Fitting a minibinder to a bacterial carrier domain

An acidic protein surface with exposed nonpolar side chains poses two problems at once. A partner has to cover the greasy patches closely, while offering charges or hydrogen bonds to the carboxylates and backbone groups that it shields from water. The target here, a bacterial carrier domain-containing protein, presented such a surface to a helical minibinder of 72 residues.

The target sequence, possibly one domain of a larger protein, was: MLDEKQLKDTVLAYVKDEYVEDEEEADELTPDTPLISGGIVDSFSMVSLKVFLEKRYQIQIPDADATPQSFDTVNKIVELVKRFKGE

The starting binder was: MSEALRRRRLRRLLERAAKFFGMTVEEVIENIDEVIRRYEAIIEELRGHPGIAEIWTITKNRVAEGAEVFRQ

A model of the two together, with the target as the first chain:
């Protein structure tokens, strides 16, 4: 049901489209690029990112899990979504 | 990360902070002590939510860094 590759690709595309203005920077973004510690995702971006994930995958991410450690890379976000989706 | 990329990301962050606080980027830079006080008030309201509060703290520190980098 939940395809990890598609999930990764979808989240990566969202981050690029919403938070990365520079085309060359977007091309260099990988699933391991530091998002929060790297300054791509911040306190202002986090709200829209969390809402996107919750709506797209029909999950609720508790505030306790909305942490820098859990959101710092696309790969970590993918693991978080998988956990709450139950797949 | 190149210095040019670092500066671009810091500038973008200042733009987001300016929008959030109803200021211009120049106003954020010139009034950084007040901006930090506003951040700290938000972080205090988030003390029941330590993960989110930590993200706000990281962002606050980067806004302060950006203000320093772009100060005249």
């Amino acid at each position: 049901m939940l395809d990890e590759k598609q999930l990764k690709d979808t989240v990566l595309a969202y981050v690029k489209d919403e938070y990365v203005e520079d085309e060359e920077e977007a091309d260099e973004l990988t699933p391991d690029t530091p998002l929060i510690s790297g300054g791509i995702v911040d306190s202002f971006s986090m709200v829209s990112l969390k809402v996107f994930l919750e709506k797209r995958y029909q999950i609720q991410i508790p505030d306790a899990d909305a942490t820098p450690q859990s959101f710092d890379t696309v790969n970590k976000i993918v693991e978080l979504v998988k956990r709450f989706k139950g797949e | 990360m190149s210095e040019a990329l670092r500066r671009r990301r810091l500038r973008r962050l200042l733009e987001r902070a300016a929008k959030f606080f109803g200021m211009t980027v120049e106003e954020v830079i010139e009034n950084i002590d007040e901006v930090i006080r506003r951040y700290e008030a938000i972080i205090e309201e988030l003390r029941g939510h330590p993960g989110i509060a930590e993200i706000w703290t990281i962002t606050k520190n980067r806004v302060a860094e950006g203000a320093e980098v772009f100060r005249q």

All structures and outcomes were computed, with each effect judged from a model's assessment of the predicted interface and nothing measured in a laboratory.

In the starting model, the binder's arginine-rich first helix faced the target's Glu21, Asp22, Glu25 and Asp42. Its third helix lay across the target's Ile36, Ser43, Met46 and the stretch from Asp63 to Gln69, and side chains from all three helices gathered around the target's Phe44. This binder served as the first lead. Every mutation below was made in the binder, and each design was built on the current lead and compared with it.

The first design carried Ile55Tyr, and its predicted affinity was lower. Ile55, on the third helix, had nestled among the target's Ile36, Ser43, Met46, Thr67 and Pro68. With tyrosine there, the model could not place the binder reliably. A rigid ring tipped with a hydroxyl was probably a poor match for so enclosed a position.

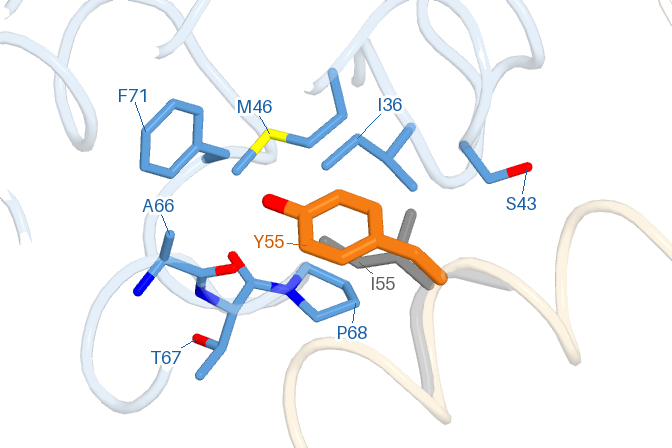
Ile55Tyr beside the target's Ile36, Ser43, Met46 and Pro68, with the old side chain in gray, the new one in orange and target residues in blue. Dashes in these pictures mark polar contacts in a single prediction; some don't hold up in repeat predictions, and the text doesn't count them.

With Arg16Tyr, the modelled interaction became weaker. Arg16, on the first helix, had formed a salt bridge with the target's Asp42, hydrogen-bonded to Ser45 and rested against Phe44. The mutant had no dependable binding geometry. Tyrosine could in principle cover a phenyl ring, but it could not supply the positive charge, which was the likely loss.

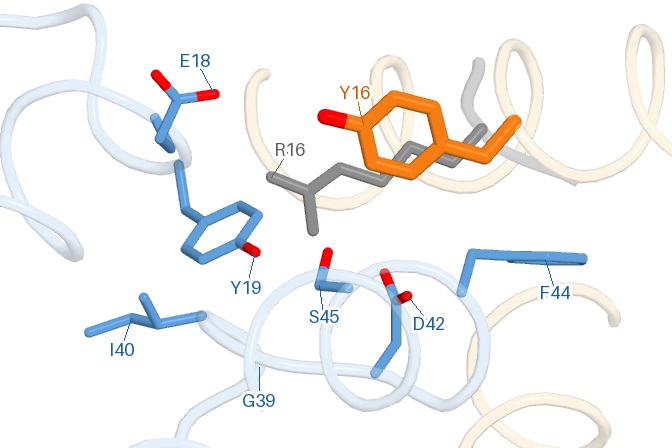
Arg16Tyr with the target's Asp42, Phe44 and Ser45.

Leu5Lys left predicted affinity about the same. Near the start of the first helix, Leu5 had touched the target's Glu25. Lysine kept that contact and added a salt bridge to Glu28, but the mutation was not retained. An exposed ion pair at the rim of an interface often yields little, because water already solvates both partners well.

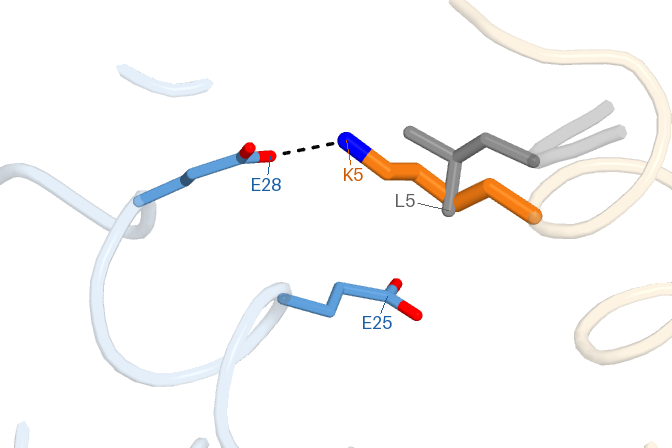
Leu5Lys near the target's Glu25 and Glu28.

The next design combined Arg8His with Ile55Tyr and came out behind in the prediction. Arg8, on the first helix, had lain against the target's Asp22, and Ile55 had occupied its largely nonpolar niche. No trustworthy arrangement emerged for the double mutant. Because Ile55Tyr had been unfavorable alone, the result said little about the histidine.

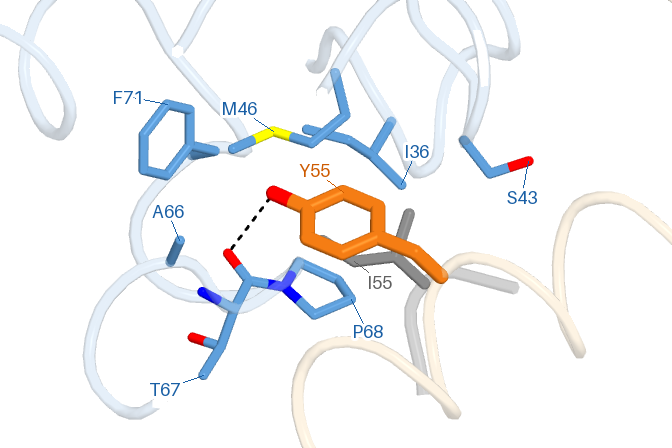
Ile55Tyr amid the target's Ile36, Ser43, Met46, Thr67 and Pro68.

Predicted affinity fell with Trp56Pro. The tryptophan had covered the target's Ser43 and Phe44 from the third helix, and after its replacement the binder's position was uncertain. Proline removed a broad aromatic surface along with the backbone NH needed for a helical hydrogen bond, so both lost contact and a distorted helix were plausible causes.

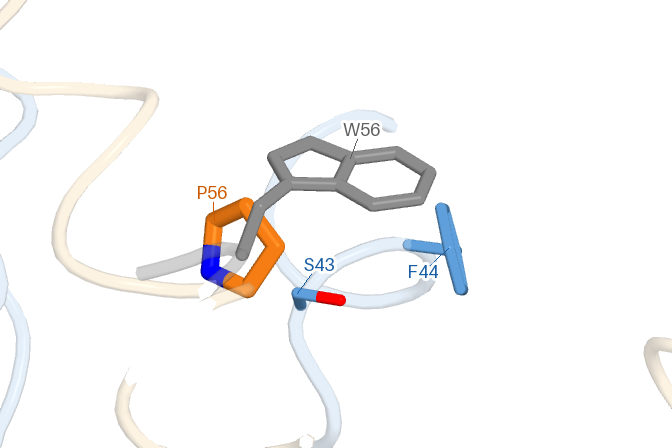
Trp56Pro next to the target's Ser43 and Phe44.

Ile52Glu and Thr59Val, made together on the third helix, weakened the modelled interaction. Ile52 had leaned on the target's Asp63 and shared a backbone hydrogen bond with Ala66. Thr59 had touched Asp42, Ser43 and Phe44 and hydrogen-bonded to the Ser43 backbone. The model found no convincing complex for the pair. Glutamate could have been repelled by Asp63, and valine lacked threonine's hydroxyl, but the two effects could not be separated.

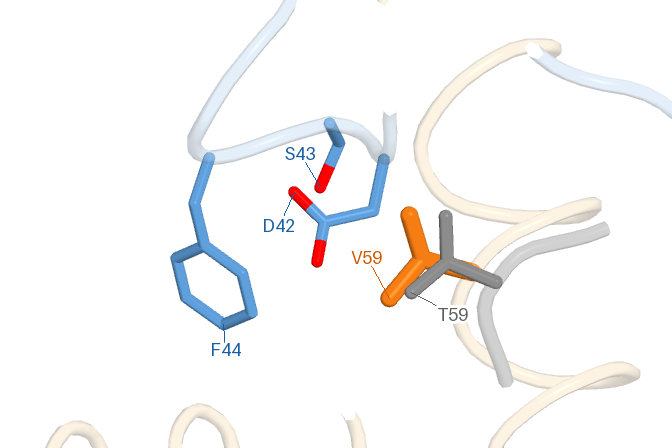
Thr59Val with the target's Asp42, Ser43 and Phe44.

Arg8Asn came out roughly level in the prediction. The shorter, neutral asparagine gave up the contact with the target's Asp22 and made no lasting replacement. This arginine therefore appeared dispensable, although the lead kept it.

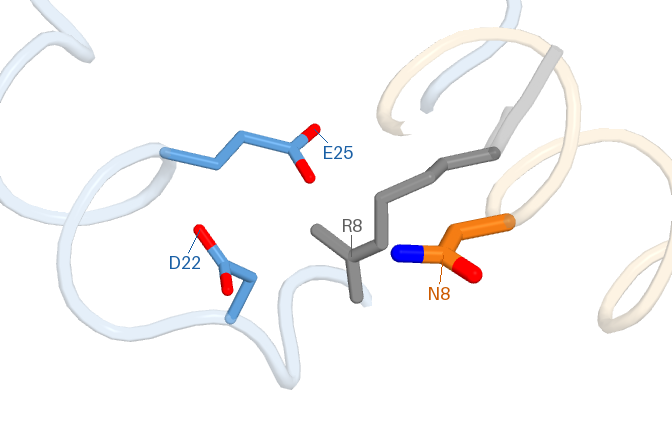
Arg8Asn near the target's Asp22 and Glu25.

For Leu13Val, predicted affinity was essentially unchanged, and the starting binder remained the lead. Leu13 had reached from the first helix to the target's Asp42 and Phe44, whereas valine reached only Asp42. Several other binder residues surrounded Phe44, which may explain why one could be shortened at little cost.

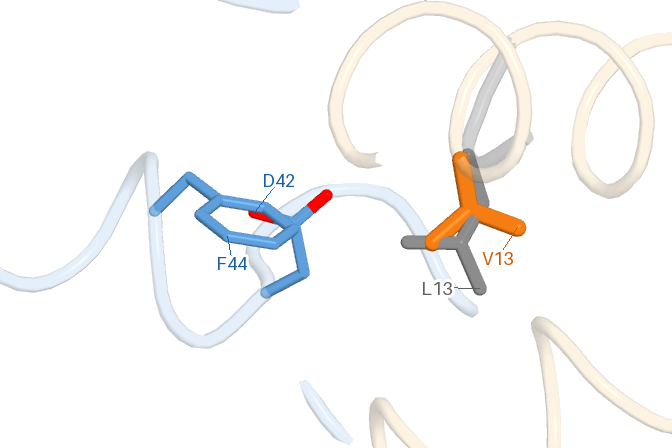
Leu13Val beside the target's Asp42 and Phe44.

Trp56Tyr raised predicted affinity and became the current lead. Tyrosine kept the contact with the target's Ser43 but no longer touched Phe44, while the binder's Tyr39, on the second helix, gained a hydrogen bond to Ser43. The smaller ring may have let its neighbors settle more comfortably around the serine while still covering it with a flat face.

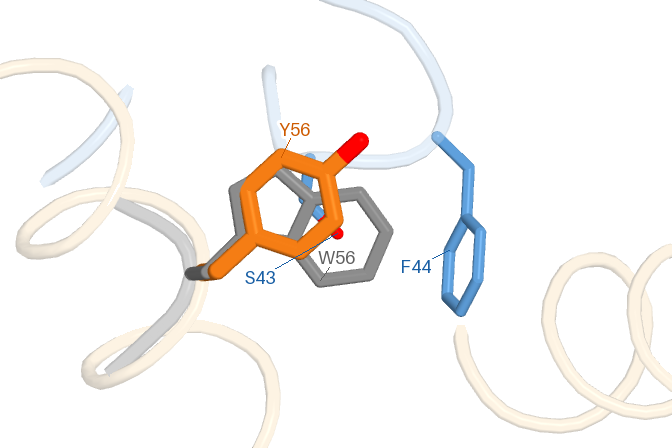
Trp56Tyr with the target's Ser43 and Phe44.

With Glu54Ser, predicted affinity fell sharply. In the current lead, Glu54 on the third helix had rested against the target's Pro68, and the serine variant could not be docked with any certainty. That modest contact did not explain so large an effect. Serine's shorter reach and lower preference for helices may both have contributed.

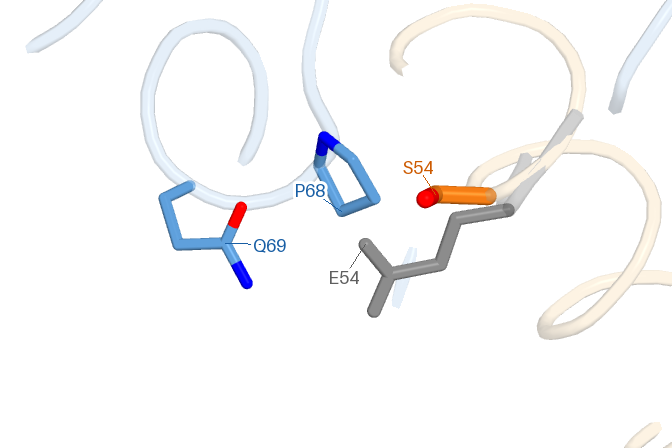
Glu54Ser near the target's Pro68 and Gln69.

The design bearing Ile52Trp came out ahead in the prediction and took over as lead. Isoleucine had touched only the target's Asp63, apart from its backbone bond to Ala66. Tryptophan preserved that bond, spread over Met46, Val47, Lys50, Asp63 and Ala66, and added a hydrogen bond to Asp63. The indole seemed well suited to this mixed patch, offering a wide nonpolar face and an NH donor in one side chain. Nearby, the binder's Ile55 lost touch with the target's Ile36.

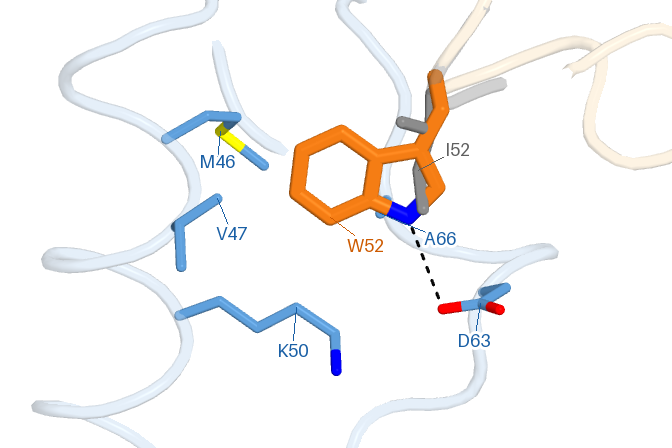
Ile52Trp among the target's Met46, Val47, Lys50, Asp63 and Ala66.

Trp52Glu together with Thr59Val made the modelled interaction much weaker and left no credible geometry to inspect. The pair removed both the indole spanning the target's Met46, Val47 and Asp63 and the threonine hydroxyl beside Ser43. The drop was steeper than when the same two residues had been introduced earlier, consistent with a lead that now had more to lose, but again neither mutation could be blamed alone.

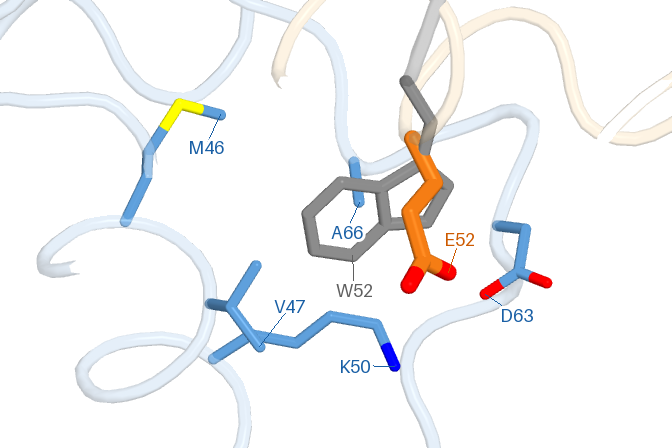
Trp52Glu with the target's Met46, Val47, Lys50, Asp63 and Ala66.

His49Phe and Ile55Met were introduced together, and predicted affinity was higher. In the loop before the third helix, Phe49 stayed against the target's Asp63 but gave up histidine's hydrogen bond to it. Met55 kept Ser43, Met46 and Pro68, released Thr67, and reached Ile36 and Asp42. A flexible, unbranched chain may have followed this niche in a way that tyrosine could not, though the gain belonged to the pair. Both mutations were carried forward, despite the loss of three binder-to-target contacts: the hydrogen bond from Tyr39 to Ser43, the backbone bond from Trp52 to Ala66, and the touch of Ile58 on Ile36.

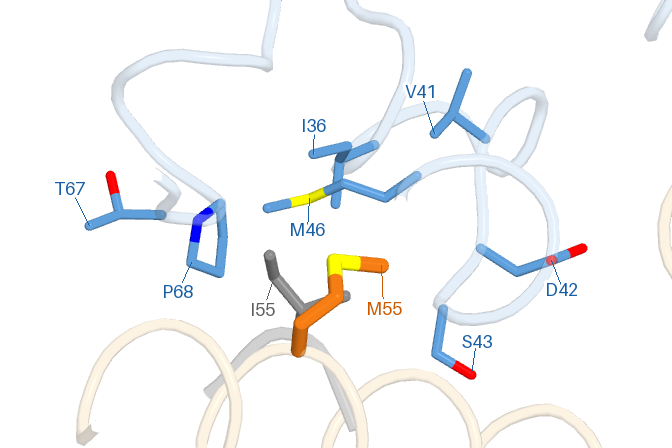
Ile55Met among the target's Ile36, Asp42, Ser43, Met46 and Pro68.

Trp52Met came out far behind in the prediction. Methionine reached only the target's Met46, abandoning Val47, Lys50, Ala66 and Asp63, including the hydrogen bond to the last. This single mutation suggested that nonpolar character was not enough at position 52, and that the breadth of the indole, perhaps with its donor, was what counted.

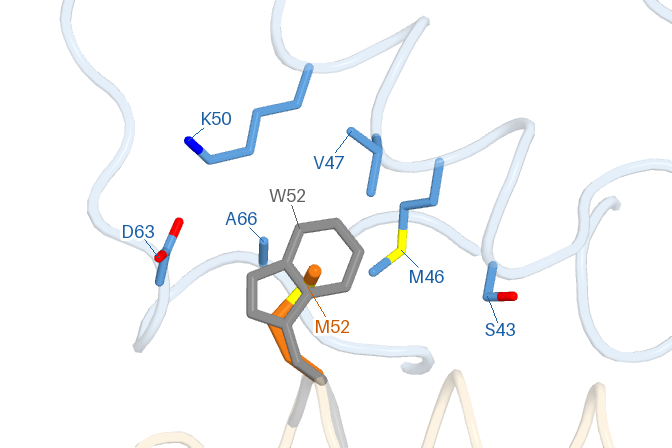
Trp52Met with the target's Met46, Val47, Lys50, Asp63 and Ala66.

Ala41Glu made no appreciable difference to predicted affinity and was set aside. Neither residue at this second-helix position engaged the target consistently. Elsewhere, the binder's Glu15 was no longer close to the like-charged Glu21 of the target, and Trp52 slipped away from the target's Lys50, with no evident net effect.

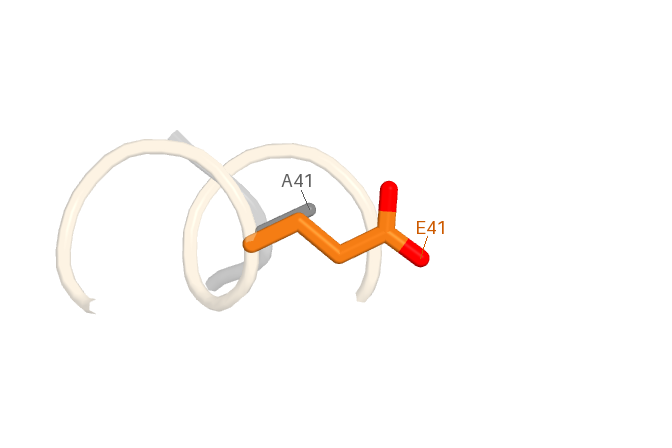
Ala41Glu, with no target residue close enough to be drawn.

Predicted affinity was much lower with Tyr56Leu. Leucine touched the target's Ser43, as tyrosine had, and also Phe44, but the surrounding interface shifted. The binder's Leu13 and Ala17 lost Phe44, and Arg16 lost its salt bridge to Asp42. New contacts from Leu13, Arg16 and Met55 to the target's Gly39, Tyr19 and Ala66, respectively, did not compensate. Since both tryptophan and tyrosine had been compatible with the original arrangement, an aromatic ring at position 56 probably helped to hold the first helix in register.

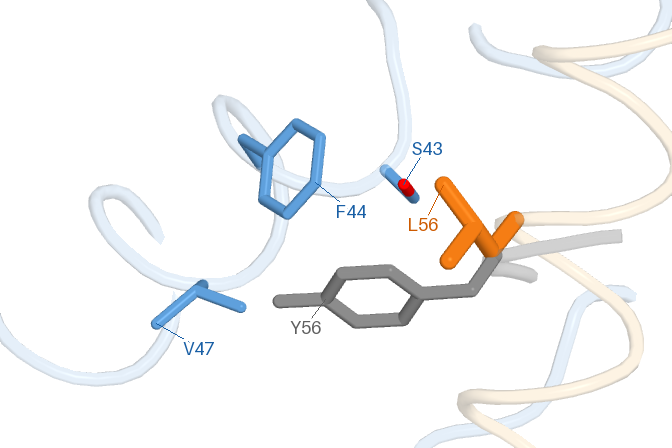
Tyr56Leu beside the target's Ser43, Phe44 and Val47.

With Tyr39Leu, the modelled interaction became much stronger, and this design became the current lead. Both side chains met the target's Phe44 from the second helix. Elsewhere, the binder's Arg9 gained a contact with the target's Gly39, and Trp52 lost the one with Lys50. These small changes did not account for the size of the gain. One possibility was that a compact, nonpolar leucine fitted against Phe44 more easily than a tyrosine whose hydroxyl no longer bonded to Ser43.

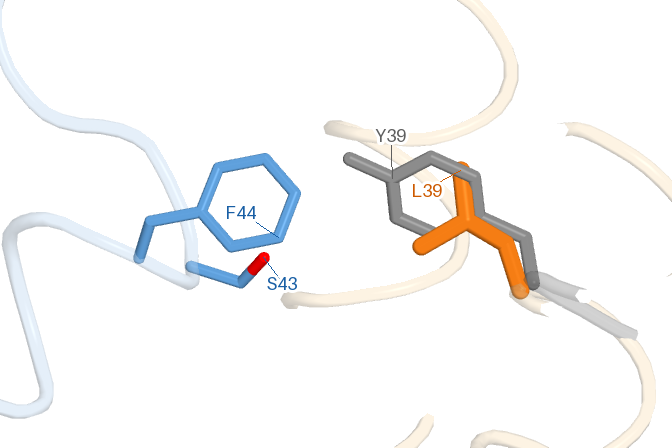
Tyr39Leu with the target's Ser43 and Phe44.

Arg9Asn lowered predicted affinity. From the first helix, Arg9 had formed a salt bridge with the target's Glu25, hydrogen-bonded to the Gly38 backbone and lain along Gly39 and Ile40. Asparagine retained only Gly39. The binder's Arg16 and Arg62 also lost hydrogen bonds to the target backbone at Ile40 and Ser37, respectively. The same substitution had been harmless at position 8, which suggested that an arginine's value depended on its specific partners more than on its contribution to overall charge.

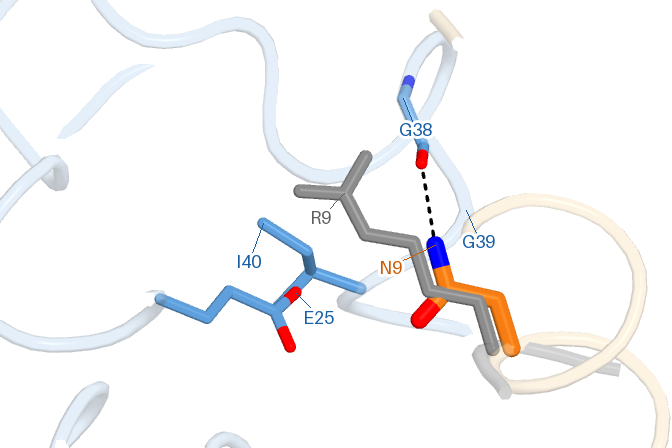
Arg9Asn near the target's Glu25, Gly38, Gly39 and Ile40.

The best design overall was thus the one carrying Tyr39Leu, His49Phe, Ile52Trp, Ile55Met and Trp56Tyr. Its interface was modelled with confidence, and its predicted affinity was far higher than that of the starting binder.

Its sequence was: MSEALRRRRLRRLLERAAKFFGMTVEEVIENIDEVIRRLEAIIEELRGFPGWAEMYTITKNRVAEGAEVFRQ

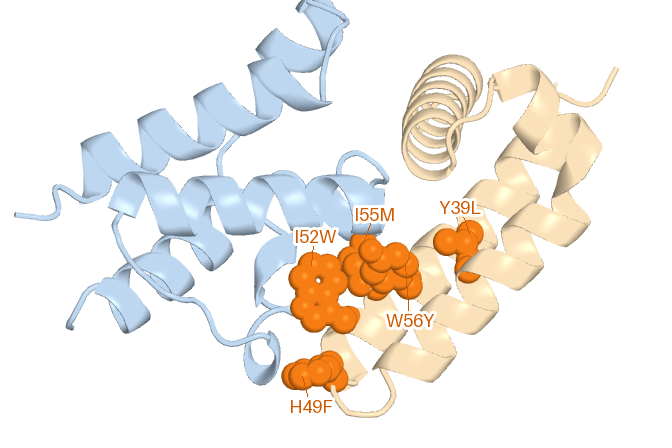
The final complex, with the target in pale blue, the binder in pale orange and the side chains that differ from the start as orange spheres.

For this target, the predictions favored a closely fitted, mostly nonpolar center supported by precisely placed arginines. On the binder, that meant tryptophan at 52 to span the target's Met46, Val47 and Asp63, an aromatic ring at 56 over Ser43, preferably tyrosine, and leucine at 39 against Phe44. Position 55 suited an aliphatic chain between the target's Ile36, Met46 and Pro68, with methionine favored in combination with Phe49. Arg9 and Arg16 supplied the reach and charge to pair with the target's Glu25 and Asp42 and to bond to its backbone. Glu54 was worth keeping, as was Thr59, although the latter was never changed alone. Binder positions 5, 8, 13 and 41 tolerated the replacements tried without benefiting from them. The predictions argued against tyrosine at 55, proline or leucine at 56, methionine at 52, serine at 54, Glu52 combined with Val59, and neutral replacements for the arginines at 9 and 16.